# Designing a nanobody against a viral tail protein

## The starting design

The starting design is a 125-residue nanobody directed at a tail protein from a viral metagenome, possibly a single domain of that protein.

Target: MRDECMPSDEQSASAAILAADGWFHGITVITDGANAVTVDIYDNASAASGTKLIPTATITTSATDRIQTINPPKRIRVKNGIYASITCAGTVGYMVYHET

Starting nanobody: QVQLVESGGGLVQAGGSLRLACIASGRTSDIYLMAWFRQAPGKEREFVAAIRWKSDITYYGESVKGRFTISRDNAKNTVYLQMNRLKPEDTAVYFCAAATDGVTGLRLSSRWDFWGQGTQVTVSS

Here is the predicted structure of the unmutated complex.
Amino acid sequence: MRDECMPSDEQSASAAILAADGWFHGITVITDGANAVTVDIYDNASAASGTKLIPTATITTSATDRIQTINPPKRIRVKNGIYASITCAGTVGYMVYHET
Amino acid sequence: QVQLVESGGGLVQAGGSLRLACIASGRTSDIYLMAWFRQAPGKEREFVAAIRWKSDITYYGESVKGRFTISRDNAKNTVYLQMNRLKPEDTAVYFCAAATDGVTGLRLSSRWDFWGQGTQVTVSS
């Protein structure tokens, strides 16, 4: 089996990342330097519901520390898809790493 | 479907306090975020505060940081806004809102799925 990890497109809001079974490898978030970002990732093709792949994460930030990555210790199997739910008072960018 | 009903508005002197409540009913398990907005006459609707429905993660507008506190009581399906050190500028209709997903740029009202009817807060000098 090939062990390929692919990035999503760059995202700035909650999004469906994968609409098929596969694996979640992680997420990298870049903040605006002033506003914390709340992240939930779901085994779901289209909605912020169902089984979470990580605990709800709050990514704190400063003007000089604006990028953070969350990786599980091993890739996480998903049966339905990957949906990323992002909350931030300001702006945010992120990419999700996945495998089909 | 979710219904939201606000209460606790009224008239208060500057420097005073009020506590608003927003009671959610219907499919409340679908709620991801709850928020308060306000709209003064002739002005655009302004974000006040938000809270994650299933945790105590909170967000505040700059004009209310340090004076207002948002909180939740999921057993009562209720979100509160404690408003302290009120100013005449806080006079507005206060609206409760709910979203079924995370919201970026919390000032973007188009991302909120359900709204209450509003409650008037008037702060006299």

Numbering runs sequentially along each chain, without an antibody scheme. All structures and binding outcomes here are computed, not measured.

The binder's CDR3 lies along a target strand and the loop after it. Binder residues 102 to 106 use their backbone to hydrogen bond with target Ser85, Ile86, Cys88, Ala89 and Gly90, while binder Asp101 bonds to target Ser14, Tyr83 and Ser85. From CDR1 and CDR2, Tyr32 and Arg52 meet target Asp40, and Leu33 and Tyr59 rest against target Thr87.

Each candidate is built from the running best and compared with it.

## W112F

Binder Trp112, in CDR3, has no lasting contact with the target. With W112F, the predicted association improves greatly, and this becomes the running best.

Phe112 makes no lasting contact either, but binder Tyr32 now reaches target Tyr42 and Ala48, and binder Leu106 meets target Thr87. The smaller ring may act indirectly, by letting the loops settle differently.

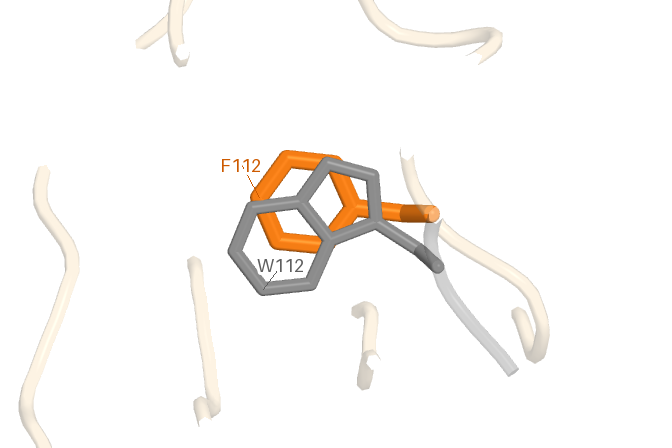
W112F, with no target residue near enough to draw; close-ups show old side chains gray, new ones orange and target residues blue. The close-ups each come from a single predicted structure, whose polar contacts are dashed; the text follows the consensus of the predictions, so the two can differ.

## K54N and V103I

Binder Lys54, in CDR2, stays clear of the target, while Val103 makes backbone hydrogen bonds to target Ile86, Thr87 and Cys88. Computationally, the double variant binds more favorably than the running best, and both edits carry forward.

Asn54 also stays clear, and Ile103 keeps the pairing with target Ile86 and Cys88. Like valine, isoleucine is beta-branched and suits an extended strand, but no new contact explains the gain.

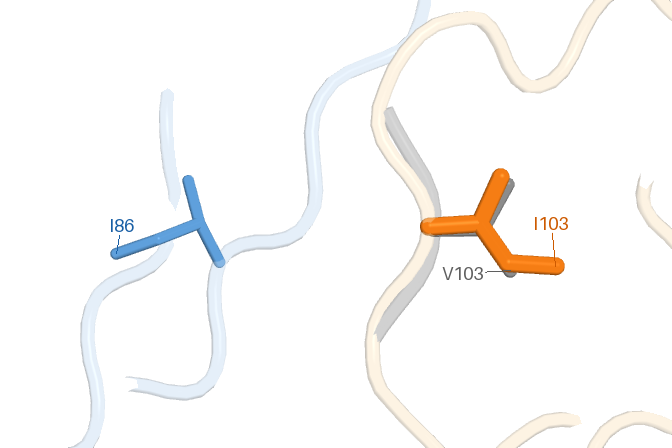
V103I beside target Ile86.

## R52L and S110R

Binder Arg52 forms a salt bridge with target Asp40, and Ser110, in CDR3, has no regular partner. The variant loses much of its predicted affinity and is dropped.

It cannot be placed reliably on the target. Leucine cannot form the salt bridge, but this pair of edits does not establish that as the cause.

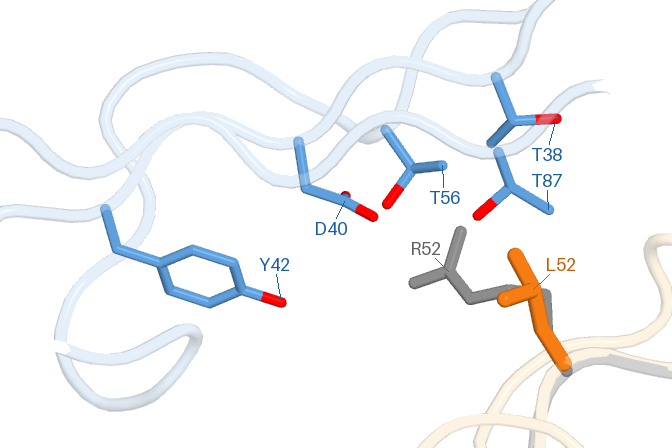
R52L overlaid on the earlier pose, near target Thr38, Asp40 and Thr87.

## R52L, T100E and D101T

Binder Arg52 pairs with target Asp40, Thr100 has no stable contact, and Asp101 hydrogen bonds to target Tyr83 and Ser85. Together, the changes seem to hurt predicted binding badly, so none is kept.

The binding mode becomes uncertain. Two polar contact sites change at once, and their effects cannot be separated.

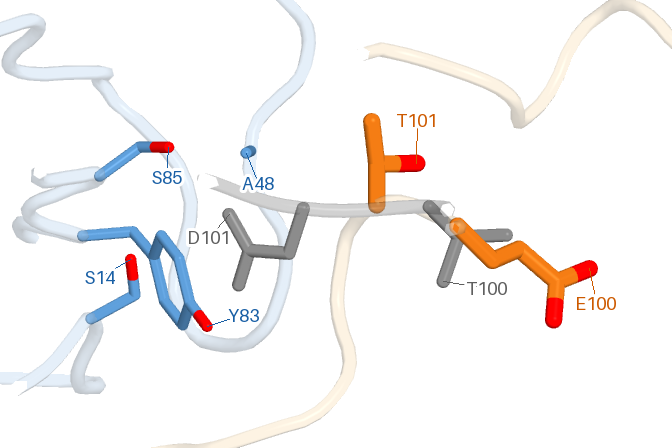
D101T and T100E overlaid on the earlier pose, near target Ser14, Tyr83 and Ser85.

## L33Y, G102L, I103P and T104Y

Binder Leu33 leans on target Thr87. In CDR3, Gly102 bonds to target Ser14 and Ser85, Ile103 pairs with the target strand, and Thr104 bonds to target Ser12 and nestles against Ile86 and Val92. In this variant, predicted recognition is far poorer than in the running best, which stands.

No dependable pose emerges. Proline lacks the amide hydrogen needed for strand pairing, and the three larger side chains may add crowding.

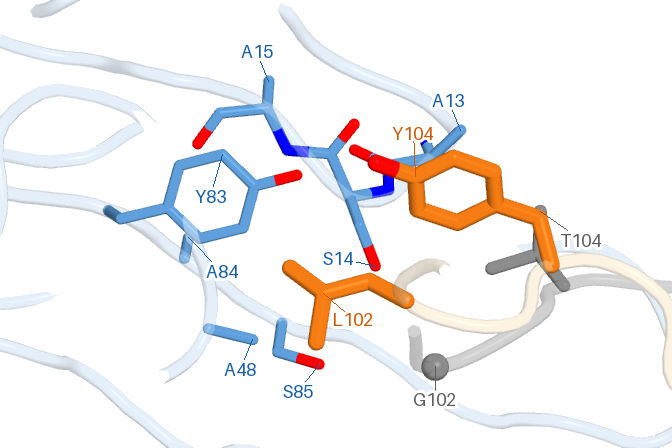
T104Y and G102L overlaid on the earlier pose, near target Ser14, Tyr83 and Ser85.

## D101K and L106G

Binder Asp101 bonds to target Tyr83 and Ser85, while Leu106 covers target Thr87, Cys88 and Ala89. With these edits, the modelled association deteriorates sharply, and both are discarded.

The binder's position is unresolved. Lysine may be too long for the hydroxyl groups that aspartate meets, and glycine removes a packing side chain while loosening the backbone.

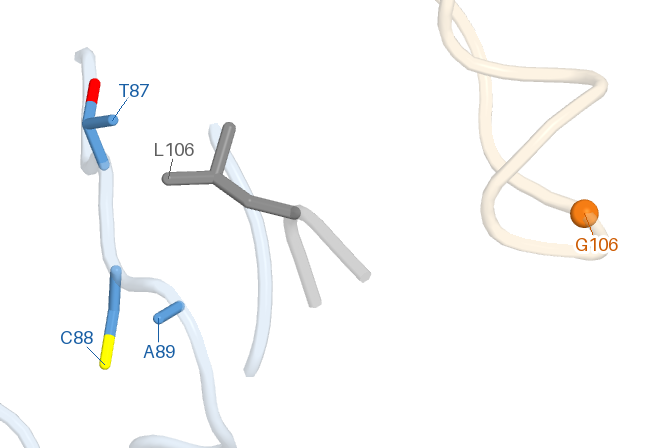
L106G overlaid on the earlier pose, beside target Thr87, Cys88 and Ala89.

## Y32D, L33I, D101E and I103T

Binder Tyr32 hydrogen bonds to target Asp40, Tyr42 and Ser85, and Leu33 touches target Thr87. Asp101 and Ile103 hold the strand from target Tyr83 to Cys88. Computationally, this candidate binds far less favorably than the running best and is set aside.

Its placement is unreliable. Aspartate at 32 would replace an aromatic ring with a negative charge near target Asp40, a plausible liability among the four edits.

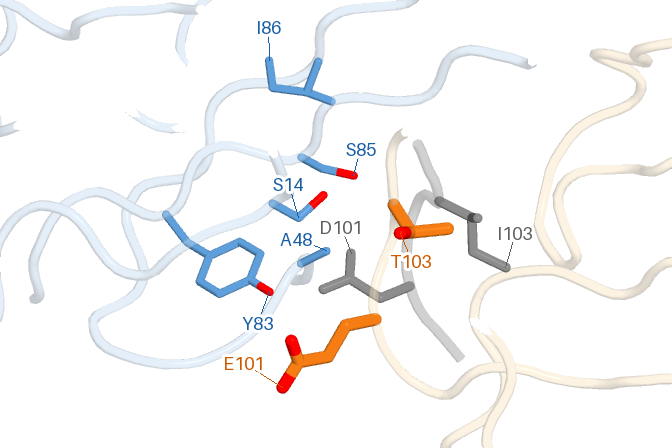
I103T and D101E near target Ser14, Tyr83, Ser85 and Ile86.

## R52Y, D101N, G105L and R107S

Binder Arg52 pairs with target Asp40, and Asp101 with target Tyr83 and Ser85. Gly105 bonds to the backbone of target Cys88 and Gly90, and Arg107 to that of Ala89. The variant suffers a large loss of predicted affinity and goes no further.

No clear binding mode remains. Among several possible causes, leucine may not fit where Gly105 brings the two backbones together.

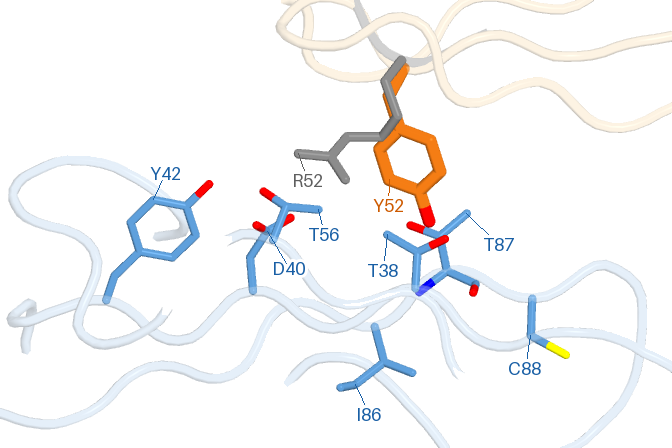
R52Y overlaid on the earlier pose, near target Thr38, Asp40 and Thr87.

## R52Y and G102K

Binder Arg52 supplies the salt bridge to target Asp40, and the Gly102 backbone bonds to target Ser14 and Ser85. The changes are predicted to hurt severely, leaving the running best in place.

The computed pose is doubtful. Glycine permits close approaches and backbone angles that lysine may not, though tyrosine at 52 could also contribute.

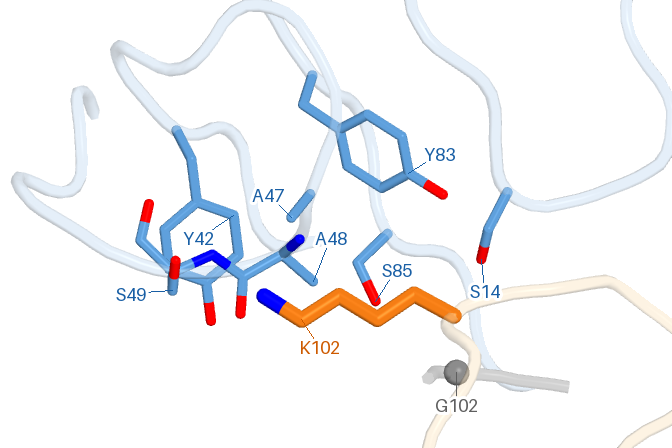
G102K overlaid on the earlier pose, near target Ser14, Tyr83 and Ser85.

## Y59K, G102I and I103V

Binder Tyr59 bonds to target Thr38 and rests on Thr87, while Gly102 and Ile103 bond along target Ser85 to Cys88. Modelled recognition is much poorer than in the running best, so the edits are rejected.

The complex is poorly defined. Valine at 103 already paired with the strand in the starting design, so suspicion falls on the lost ring at 59 or the added bulk at 102.

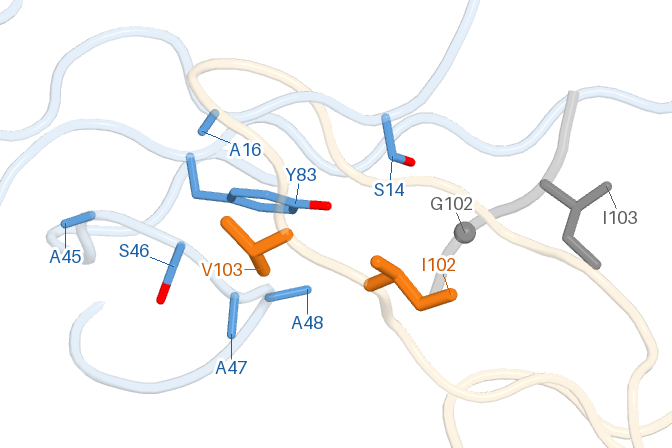
I103V and G102I overlaid on the earlier pose, near target Ser14, Ala48 and Tyr83.

## R52L, I57V, L108R and R111N

Binder Arg52 pairs with target Asp40, and Ile57, also in CDR2, grazes target Thr38, Thr56 and Thr58. Leu108 and Arg111, in CDR3, lack lasting contacts. With these edits, the predicted association improves, giving a new running best.

Leu52 only brushes the target, and positions 108 and 111 remain unengaged. Val57 now sits against target Thr38, binder Tyr59 bonds to the target Thr87 backbone, and binder Asp101 bonds to target Ser14. Binder Tyr32 trades its hydrogen bonds to target Tyr42 and Ser85 for packing, and Leu33 eases off target Thr87.

The salt bridge is therefore dispensable here. Repacking may compensate for it, although no single edit can take the credit.

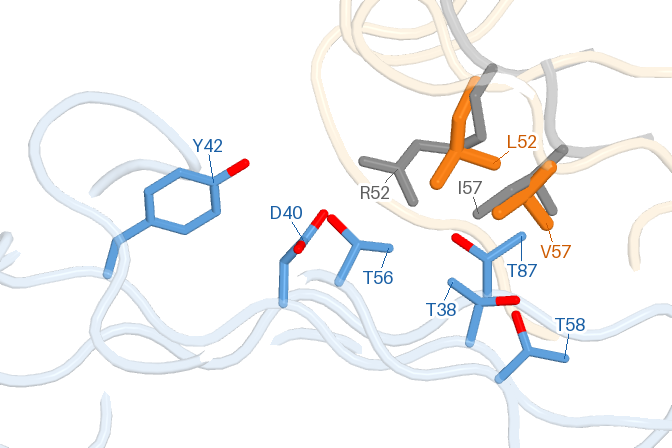
R52L and I57V near target Thr38, Asp40, Thr56 and Thr87.

## S110R

Binder Ser110 has no persistent target contact. Computationally, the S110R variant binds comparably to the running best, which is retained.

Arg110 finds no partner either, which probably explains the indifference. Since Leu52 is also present, the pair that fared badly earlier is tolerated in this background.

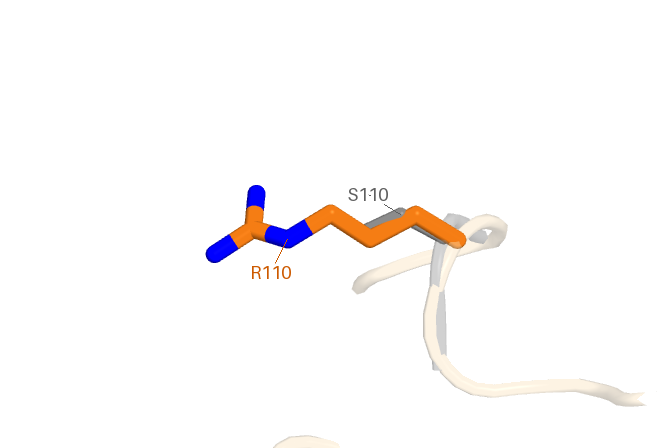
S110R, with no target residue close enough to draw.

## L33V, V57D, G102D and T104S

Binder Leu33 skims target Thr87, Val57 contacts target Thr38, Gly102 bonds to target Ser14 and Ser85, and Thr104 fits against target Ile86 and Val92. Predicted affinity falls steeply, and the candidate is abandoned.

No trustworthy pose is found. The aspartates put charge at close contacts, and serine lacks the methyl group that threonine probably uses for packing.

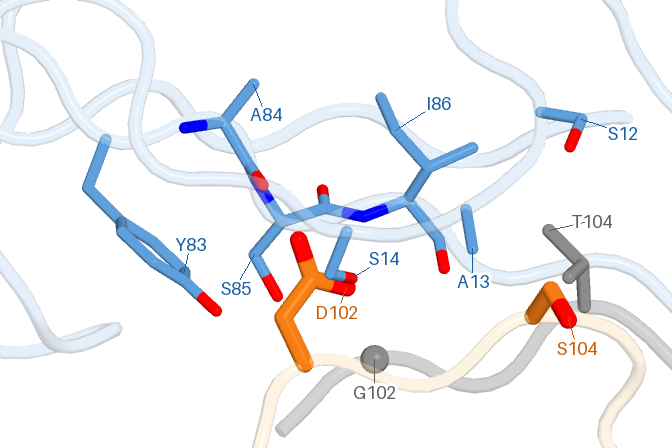
T104S and G102D overlaid on the earlier pose, near target Ser12, Ser14, Ser85 and Ile86.

## T100Y and G102Q

Binder Thr100 lightly touches target Ala48, and Gly102 bonds to target Ser14 and Ser85. These changes seem to hurt modelled binding greatly, and neither is adopted.

The docking is uncertain. Both add bulk at the start of the CDR3 contact segment, where there may be little room.

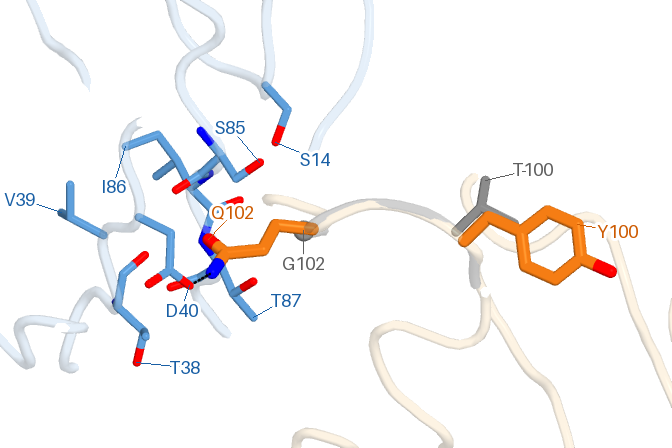
G102Q and T100Y near target Ser14, Asp40, Ser85 and Thr87.

## Y32A, S55T, G102A and G105S

Binder Tyr32 bonds to target Asp40 and lies against Tyr42, Ala48 and Ser85. Ser55, in CDR2, grazes target Thr56, while Gly102 and Gly105 make backbone bonds around the target strand. Predicted recognition is far poorer than in the running best, which stays.

The binder has no settled position. Even small side chains may disturb the glycine sites, but losing the tyrosine ring could also explain the result.

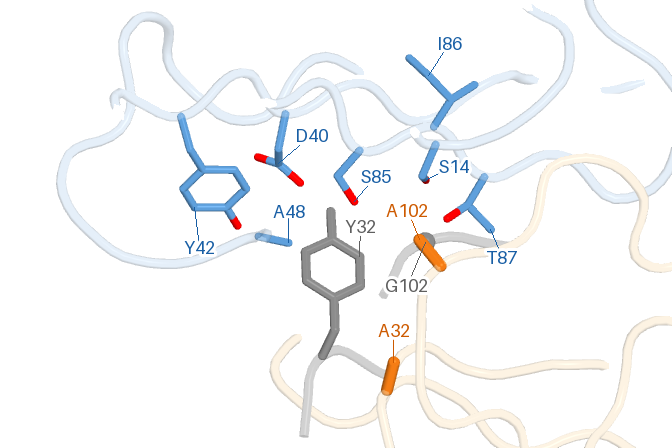
G102A and Y32A near target Ser14, Asp40, Tyr42 and Ser85.

## Y32S, S55L, G105M and R107L

Binder Tyr32 covers the patch around target Asp40, and Ser55 brushes target Thr56. Gly105 pairs with target Cys88 and Gly90, and Arg107 bonds to target Asn35 and Ala89. With these edits, the computed association deteriorates markedly, and they are left behind.

The pose cannot be trusted. Serine probably cannot span the tyrosine's patch, methionine may crowd the backbone pairing, and leucine cannot reproduce the arginine's hydrogen bonds.

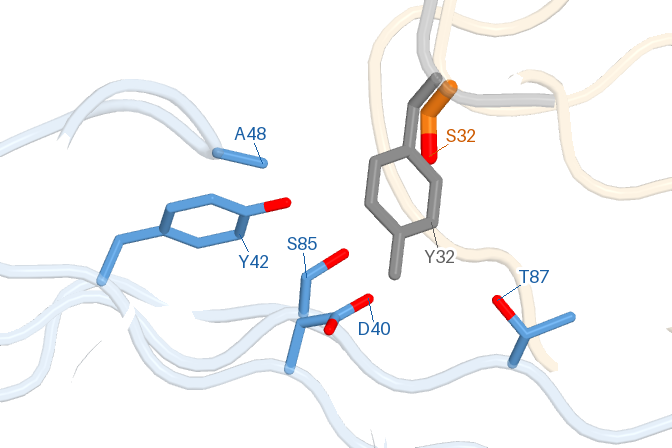
Y32S near target Asp40, Tyr42, Ala48 and Ser85.

## T100E, D101T and F112W

Binder Thr100 skims target Ala48, Asp101 bonds to target Ser14, Tyr83 and Ser85, and Phe112 has no lasting contact. Computationally, the triple variant binds more favorably than the running best and replaces it.

Thr101 keeps those hydrogen bonds and adds packing against target Ser14, so a short hydroxyl side chain apparently serves without a charge. Glu100 stays peripheral, and Trp112 unengaged. Binder Leu33 regains target Thr87 as Ile103 and Leu106 lose it, and binder Arg107 swaps its bond to target Ala89 for packing.

T100E and D101T fared badly in an earlier combination, and F112W reverses an earlier gain. Context evidently matters, in ways the contacts do not explain.

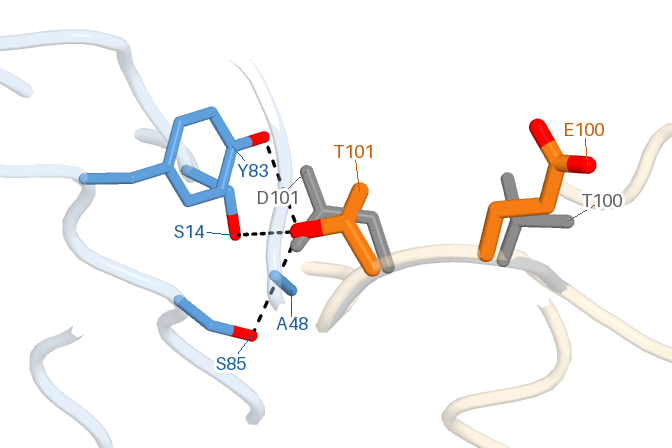
D101T and T100E near target Ser14, Ala48, Tyr83 and Ser85.

## The final design

This last candidate is the overall best, with a confidently modelled interface and far better predicted binding than the start. It carries R52L, K54N, I57V, T100E, D101T, V103I, L108R and R111N.

Final nanobody: QVQLVESGGGLVQAGGSLRLACIASGRTSDIYLMAWFRQAPGKEREFVAAILWNSDVTYYGESVKGRFTISRDNAKNTVYLQMNRLKPEDTAVYFCAAAETGITGLRRSSNWDFWGQGTQVTVSS

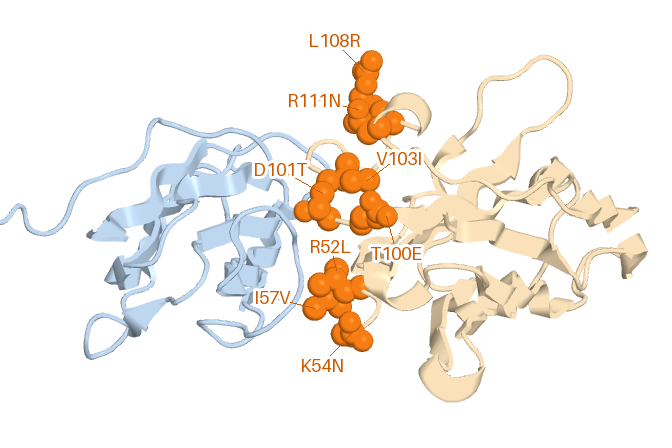
The final complex, with the target pale blue, the binder pale orange and side chains that differ from the start as orange spheres.

## What this target wants

The predictions favor a CDR3 whose backbone pairs with target Ser85 to Gly90. On the binder, that means glycine at 102 and 105, isoleucine or valine at 103, and threonine at 104 against target Ile86 and Val92. Position 101 suits a short hydrogen-bonding side chain, threonine or aspartate, facing target Ser14, Tyr83 and Ser85. Binder Leu106 and Arg107 cover the target loop at Ala89.

Alongside CDR3, the predictions favor tyrosine at 32 over target Asp40 and Tyr42, and Leu33, Val57 and Tyr59 around target Thr38 and Thr87. The salt bridge from position 52 is optional in the right background.

They argue against side chains at the glycine sites, proline in the paired strand, long charged residues at 101 and loss of either tyrosine. These warnings are inferences, because every such edit came with others.